Designing a nanobody against a SUKH superfamily protein

Target, a SUKH superfamily protein from Bacillales (possibly one domain of it): MKLWEEELDEYYQGEIDLQSLENLQKELKVELPNFYIQLLKKRNGFYLKKKYYPTNTPNSWANNSVHVDFLYGIGEAPGLLDNLYLRKEWGIRSKKLLIISADAPMFICLDYRRKKNPSVIFIDVEQNQEIQLAKDFEEFVEGLVDYIEEEQLNLDDAELSVQEIIEYY

Starting nanobody, numbered sequentially along the chain: QVQLQESGGGLVQAGGSLRLSCAASGSISSMRRVGWYRQAPGKQREFVAISKTGPIAYAGSVKGRFTISRDNAKNTVYLQMNSLEPEDTAVYYCNVRYKGYDYWGQGTQVTVSA

Folding the sequences together gives this model.
């Protein structure tokens, strides 16, 4: 089962190699999670098929989810090197927050502030809001779900959603 | 390359309405993210509305009063602004994302008098 939209190549950066990965990690001063690297080796930057992450915290997207529709690949414009521009433009002061998806003023970040294996957070820099989404990147990917109109994820739809998650892996 | 032209700004009394338009040179139906931002004198730019395929987000200060929309046939993004307040006075900027790059218009002034 594919995580990404095959026919949408707007965020695709071409195949990665070891040198480009090493250069990016030195420039941004991070080590990307291994699961992220494995995904980018299969497709280096992509739109997601499952574009929502459940949360219990109301935010500018919804009362019970955030929207995430792409992940940056290794590269520049559009790519992970956009962190250099986006942090300055939108006032993100910590270099230990790595933006992996952007809808300014809202961002999905890997949070290296507390540990080397980063958690995944949603931030809204205008609302000074942070929501931890997942303890690590793999849990984040596993927790992505399809859009369900005003019903969202509820118990009546649980079996379908579980089935989609299982088929992802 | 995308060029954007805003129109529809002006002076309006509090409680009034304005409709901003943003004409795009590229196909707006292929622009999966469009938005409106504003900047008042001496303040940072703030988001007003973002529309993607499916979801829409509004700043809390405008939710219920402003509506973002688009018309693919006219290649235009709209912002309907109702129940305007003096605090809505700002330069309003149209934003679209195309091939991963954000493009901005030159802005249109909205002034809401008491």
């Amino acid at each position: 089962m594919k995580l990404w939209e095959e026919e949408l190549d707007e965020y695709y950066q071409g195949e990665i190699d070891l040198q480009s990965l090493e250069n990016l990690q030195k420039e941004l001063k991070v080590e990307l999670p291994n699961f992220y690297i494995q995904l980018l080796k299969k497709r280096n930057g992509f739109y997601l098929k499952k574009k929502y992450y459940p949360t219990n915290t109301p935010n500018s997207w919804a009362n019970n989810s955030v929207h995430v529709d792409f992940l940056y690949g290794i590269g520049e414009a559009p790519g992970l090197l956009d962190n250099l521009y986006l942090r300055k433009e939108w006032g993100i002061r910590s270099k230990k927050l790595l933006i992996i998806s952007a809808d300014a003023p809202m961002f999905i970040c890997l949070d290296y502030r507390r540990k080397k294996n980063p958690s995944v957070i949603f931030i809204d820099v205008e609302q000074n809001q942070e929501i931890q989404l997942a303890k690590d990147f793999e849990e984040f990917v596993e927790g992505l779900v399809d859009y369900i109109e005003e019903e969202q994820l509820n118990l009546d739809d649980a079996e379908l959603s579980v089935q989609e998650i299982i088929e992802y892996y | 390359q995308v060029q954007l032209q805003e129109s529809g700004g002006g002076l309006v009394q509090a409680g009034g309405s304005l409709r901003l338009s943003c004409a795009a040179s590229g196909s707006i139906s292929s622009m999966r993210r469009v938005g409106w931002y504003r900047q008042a004198p001496g303040k940072q730019r703030e988001f007003v509305a973002i529309s993607k395929t499916g979801p829409i987000a509004y700043a809390g200060s405008v939710k219920g009063r402003f509506t973002i929309s688009r018309d693919n046939a006219k290649n235009t993004v709209y912002l309907q602004m109702n129940s305007l307040e003096p605090e809505d006075t700002a330069v309003y900027y149209c934003n679209v994302r195309y091939k991963g790059y954000d493009y901005w218009g030159q802005g249109t002034q909205v002034t809401v008098s008491a």

All structures and effects described here came from computational prediction, not measurement, and may not reflect real binding.

Round 1. After Arg32Lys/Lys52Arg/Tyr101Asp, the binder was predicted to hold the target far more loosely than the parent sequence did. In the parent, CDR1 Arg32 lay against target Tyr47, and CDR3 Tyr101 hydrogen-bonded to the backbone of target Ala77. CDR2 Lys52 rested on target Trp61, hydrogen-bonded to His67 and formed salt bridges with Asp69 and Asp103. The variant could not be placed reliably, so its contacts were unknown, and it was discarded.

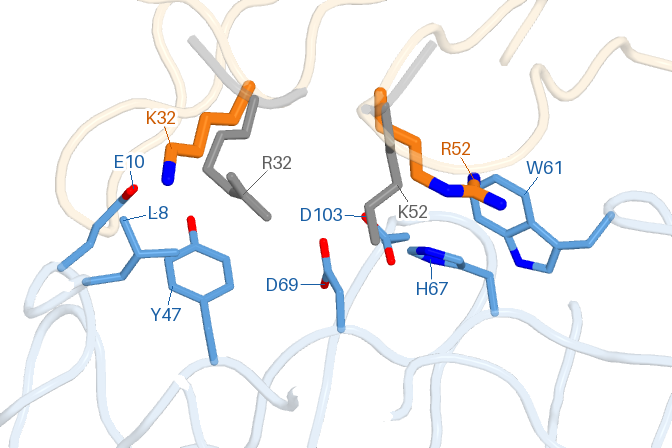
Lys52Arg and Arg32Lys overlaid on the parent pose near target Tyr47, Trp61, Asp69 and Asp103, with old side chains gray, new ones orange and target residues blue. Each close-up shows one of several predicted models, with close polar atoms joined by dashes; the text follows the consensus of the predictions, so the two can differ.

Round 2. For Arg32Tyr/Tyr101Leu, the computed result was much weaker binding. Tyrosine removed the positive charge beside target Tyr47, while leucine lacked the hydroxyl that could bond to the backbone of target Ala77. No dependable pose emerged to show which loss mattered, and the parent was kept.

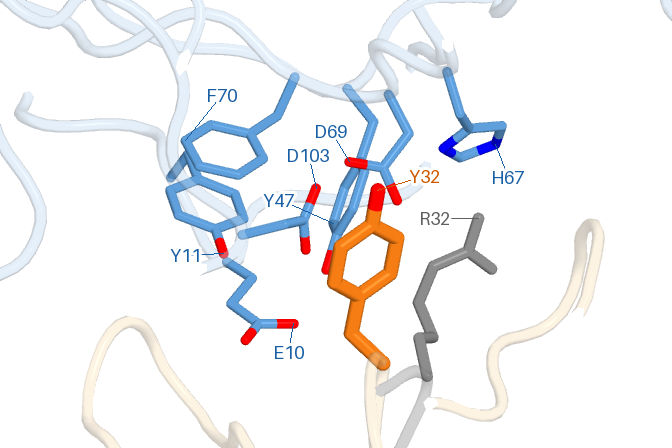
Arg32Tyr overlaid on the parent pose, with target Glu10, Tyr11 and Tyr47.

Round 3. Under the Ile50Met/Ala57Asn/Tyr101Met variant, interaction with the target was expected to be strongly disfavored. In CDR2, Ile50 and Ala57 had both sat against target Trp61, with Ala57 also meeting Ser60. A flexible methionine and a larger, polar asparagine may have suited that ring poorly, but the pose was uncertain and position 101 had changed too. None was retained.

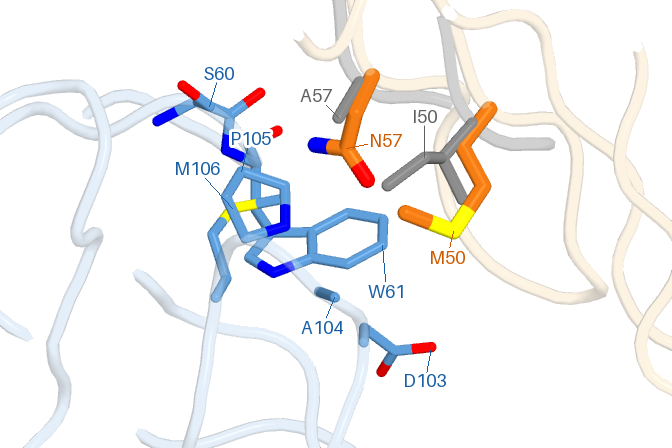
Ala57Asn and Ile50Met overlaid on the parent pose, with target Ser60, Trp61 and Met106.

Round 4. On this prediction, Arg33Leu/Lys52Leu made binding much weaker. CDR1 Arg33 and CDR2 Lys52 had each formed a salt bridge with target Asp103, and Lys52 also paired with target Asp69. Leucine could make neither interaction, which plausibly left these carboxylates short of partners. The variant had no settled position on the target and was dropped.

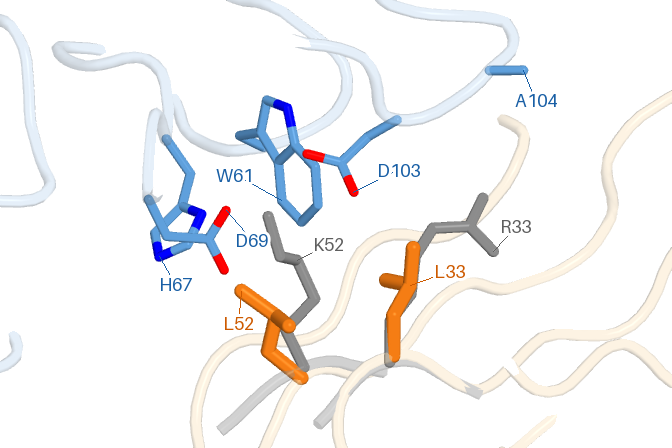
Lys52Leu and Arg33Leu overlaid on the parent pose, with target His67, Asp69 and Asp103.

Round 5. Pro55Tyr/Tyr58Leu/Tyr101Trp was predicted to be highly unfavorable for binding. In CDR2, Tyr55 kept proline's contacts with target Trp61 and His67 and added target Tyr52, while Leu58 only grazed target Ser60, as tyrosine had. Trp101 leaned on target Ala77 without the earlier hydrogen bond. These modest differences did not explain so large a loss, and the parent stayed.

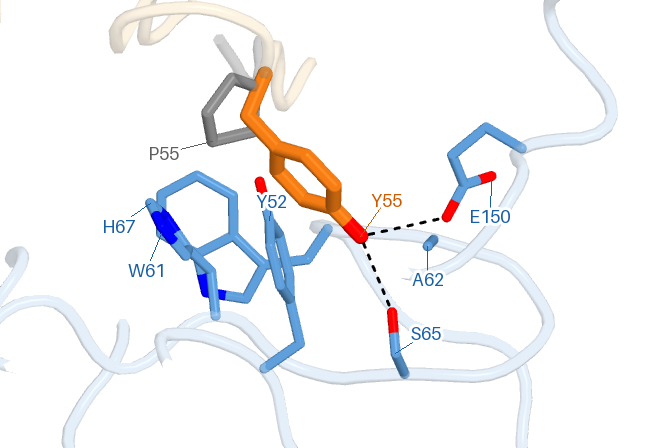
Pro55Tyr with target Tyr52, Trp61 and His67.

Round 6. With Arg32Asp/Arg97Trp, the modelled grip on the target was far looser than the parent's. CDR3 Arg97 had formed a salt bridge with target Asp103 and a hydrogen bond to the backbone of target Ala102. The changes removed two positive charges and added a negative one, probably a poor match for this acidic surface. No trustworthy pose was found, and both were rejected.

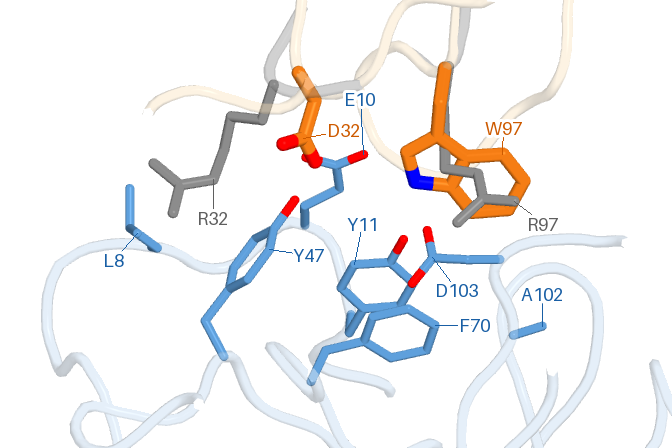
Arg97Trp and Arg32Asp overlaid on the parent pose, with target Tyr47, Ala102 and Asp103.

Round 7. Computation for Arg33Ser/Lys52Arg gave much weaker binding. Serine was short and uncharged, unable to replace the salt bridge from Arg33 to target Asp103. Arginine preserved the charge at position 52, but its broad tip may have fitted poorly among target Trp61, His67 and Asp69. With the pose unresolved, neither change could be singled out, and the parent remained.

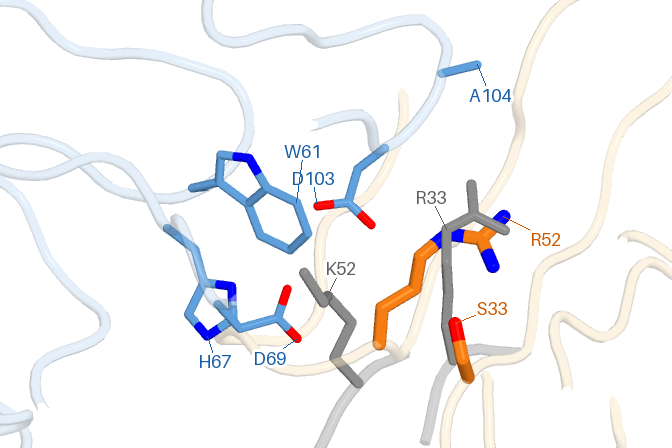
Lys52Arg and Arg33Ser overlaid on the parent pose, with target Trp61, His67, Asp69 and Asp103.

Round 8. Under the Tyr101Arg variant, interaction with the target was predicted to be favored. Arginine gave up the hydrogen bond to target Ala77 and merely brushed that residue, while the binder's framework Phe47 gained contact with target Ser60. The local contacts did not explain the gain, although extra positive charge may have suited the acidic target. The Ala77 bond was evidently dispensable, and this variant became the parent sequence.

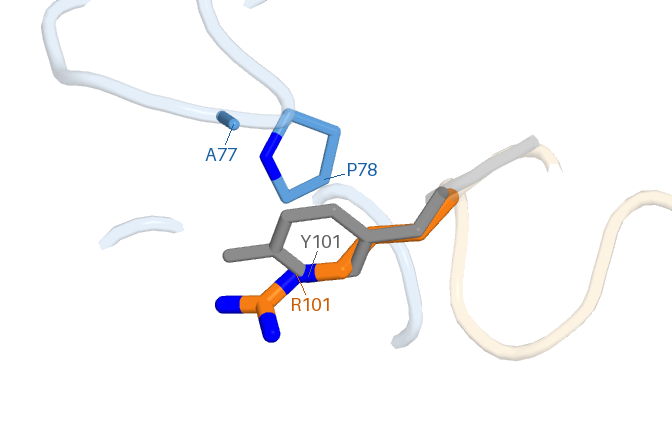
Tyr101Arg with target Ala77 and Pro78.

Round 9. Gly100Tyr, on this prediction, made binding far weaker. In the new parent, CDR3 Gly100 lightly touched target Glu10, Tyr11 and Pro78. An aromatic ring may have crowded that spot or prevented a backbone conformation that needed glycine. The model offered no reliable pose to check either idea, and glycine was kept.

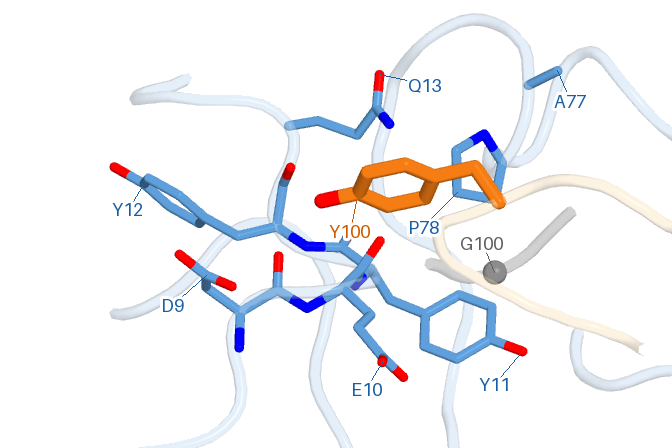
Gly100Tyr overlaid on the parent pose, with target Glu10, Tyr11 and Pro78.

Round 10. Arg97Trp/Lys99Asn was computed to be very unfavorable for binding. Trp97 lay against target Ala102 and Asp103 but lost arginine's hydrogen bond and salt bridge. Asn99 made a backbone hydrogen bond to target Glu10, which lysine had only skimmed, and binder Ile50 lost contact with target Trp61. As in round 6, the lost pairing with Asp103 was a likely, though not isolated, cause. The parent was unchanged.

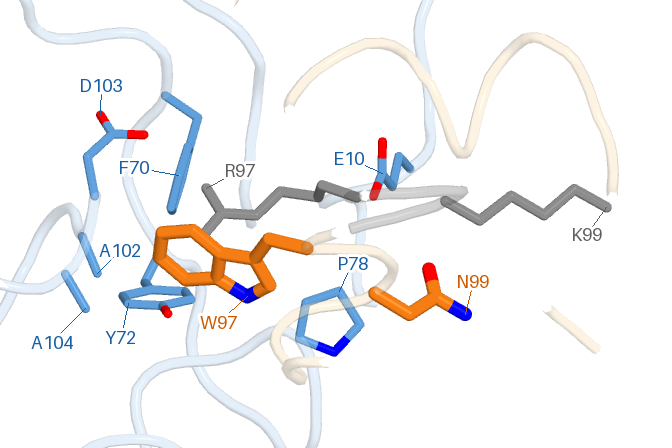
Arg97Trp and Lys99Asn with target Glu10, Ala102 and Asp103.

Round 11. After Ile50Arg, the binder was expected to hold on far more loosely than the parent did. Ile50 had nestled against target Trp61 and Asp103. Arginine might have paired with that aspartate, yet the variant could not be positioned with confidence. The site seemed to need a compact, branched hydrophobic side chain, consistent with the methionine result in round 3. Isoleucine stayed.

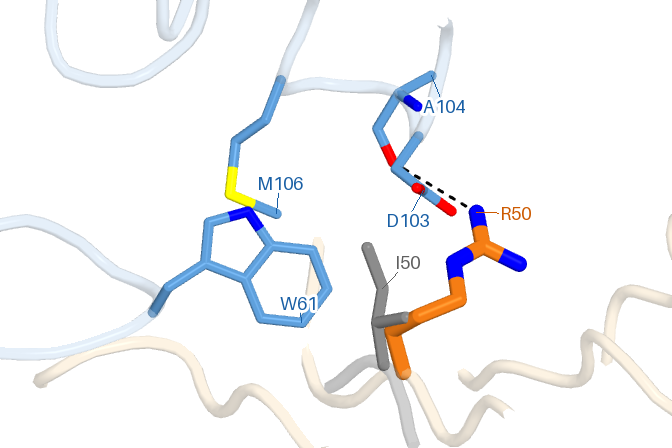
Ile50Arg with target Trp61, Asp103 and Met106.

Round 12. The calculation for Ser30Tyr/Arg33Met/Pro55Leu returned much weaker binding. CDR1 Ser30 had been at the fringe of target Glu10, and Pro55 had rested on target Trp61 and His67. Both grew bulkier, while methionine removed the charge that paired Arg33 with target Asp103. The pose was too doubtful to apportion the loss, and the variant was set aside.

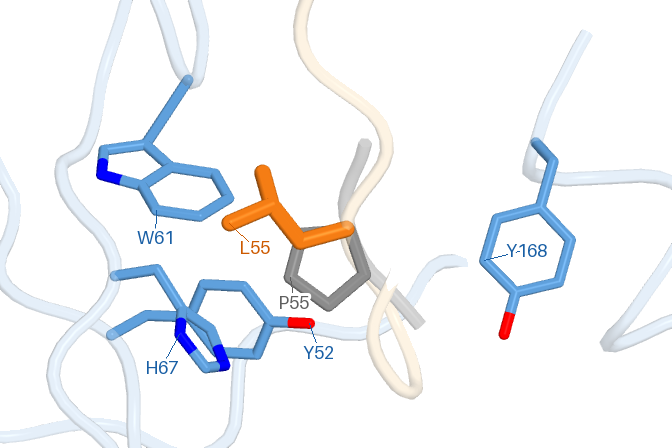
Pro55Leu overlaid on the parent pose, with target Tyr52, Trp61 and His67.

Round 13. Under Gly100Val, the modelled interaction was strongly disfavored. Valine pressed more fully against target Glu10, Tyr11 and Pro78, and binder Tyr58 gained a main-chain hydrogen bond with target Ser60. However, framework Tyr37 lost its packing against target Trp90. Together with round 9, this suggested that a side chain here strained the loop or displaced the binder, whatever contact it added. Glycine was again retained.

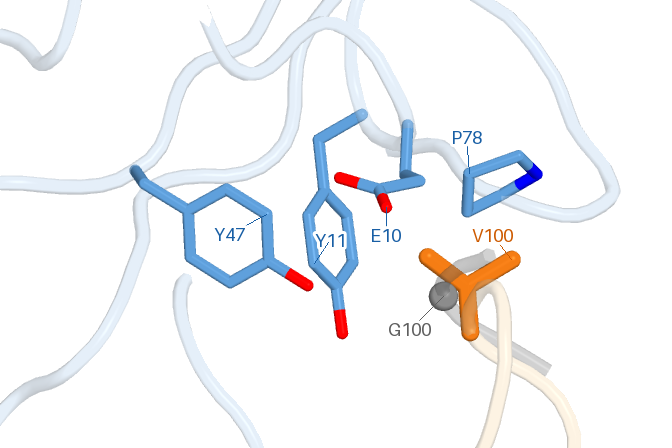
Gly100Val with target Glu10, Tyr11 and Pro78.

Round 14. On this prediction, Thr53Ser/Ile56Thr/Arg101Tyr made binding stronger. In CDR2, position 53 made no persistent target contact before or after, and position 56 stayed at the edge of target Ser60 and Trp61. The restored Tyr101 regained its hydrogen bond to target Ala77 and lay against Ala77 and Pro78. Binder Arg32 gained contact with target Leu8, and binder Arg45 with target Trp90. Since arginine had outperformed tyrosine in round 8, the CDR2 changes probably contributed, perhaps through loop shape. All three entered the parent sequence.

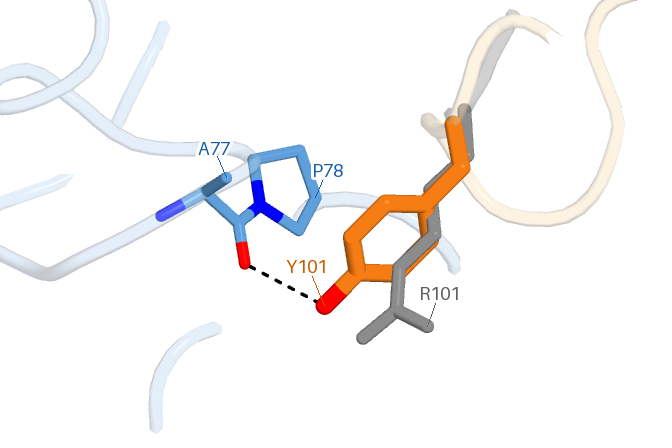
Arg101Tyr with target Ala77 and Pro78.

Round 15. Ser53Pro/Pro55Gly was predicted to be favorable for binding. Gly55 kept only a light touch on target Trp61 and His67, but the backbone of Pro53 now hydrogen-bonded to His67, and that of binder Gly54 to target Tyr52. Binder Phe47 gained packing with target Met106 and binder Lys52 with target Asp69, while binder Lys99 lost packing with target Glu10. Moving the rigid proline and adding a flexible glycine probably reshaped the CDR2 turn. Both changes were kept.

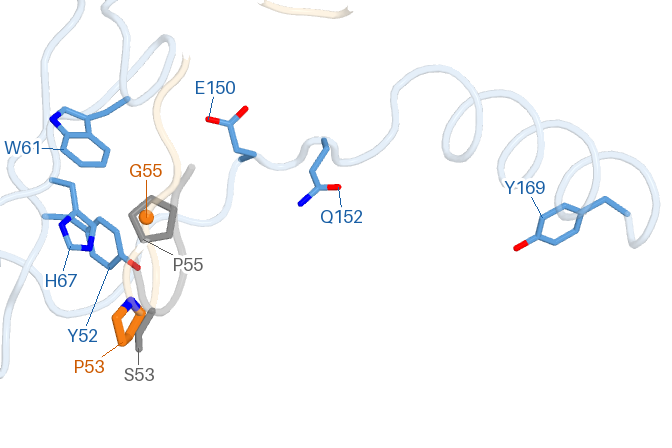
Pro55Gly and Ser53Pro with target Tyr52, Trp61 and His67.

The best design overall differed from the start by Thr53Pro/Pro55Gly/Ile56Thr. It had a confidently modelled interface and was predicted to bind far better than the starting nanobody.

Final sequence: QVQLQESGGGLVQAGGSLRLSCAASGSISSMRRVGWYRQAPGKQREFVAISKPGGTAYAGSVKGRFTISRDNAKNTVYLQMNSLEPEDTAVYYCNVRYKGYDYWGQGTQVTVSA

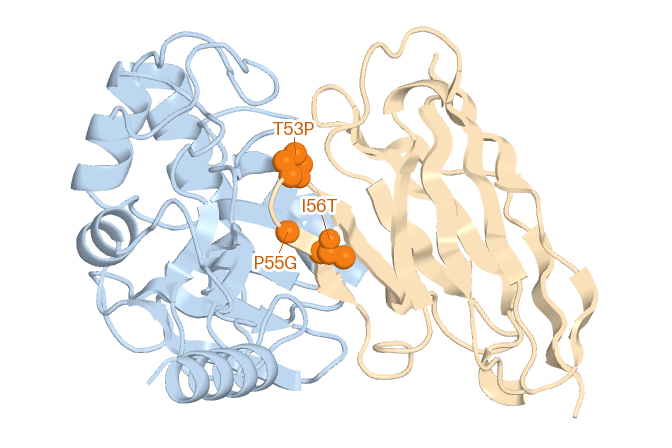
The whole final complex, with the target pale blue, the binder pale orange and side chains that differ from the start as orange spheres.

The predictions favored a binder that surrounded target Asp103 with positive charge from Arg33, Lys52 and Arg97, with Lys52 also reaching target Asp69. Every variant that altered one of these three fared much worse, although each carried more than one change. Target Trp61 was best met by compact nonpolar side chains, binder Ile50 and Ala57. Nearby, the models preferred a Pro53, Gly54, Gly55 turn that offered backbone hydrogen bonds to target His67 and Tyr52. In CDR3 they favored glycine at position 100, beside target Glu10, while position 101 accepted tyrosine or arginine.

Binder Arg32 lay on target Tyr47 in the final model. The framework also carried part of the interface, though it was never varied: Tyr37 met target Trp90, Arg45 paired with target Glu89, and Phe47 covered target Pro105 and Met106. The predictions argued against removing the charges around target Asp103, placing arginine at binder position 50, giving position 100 a bulky side chain and, less certainly, enlarging position 55.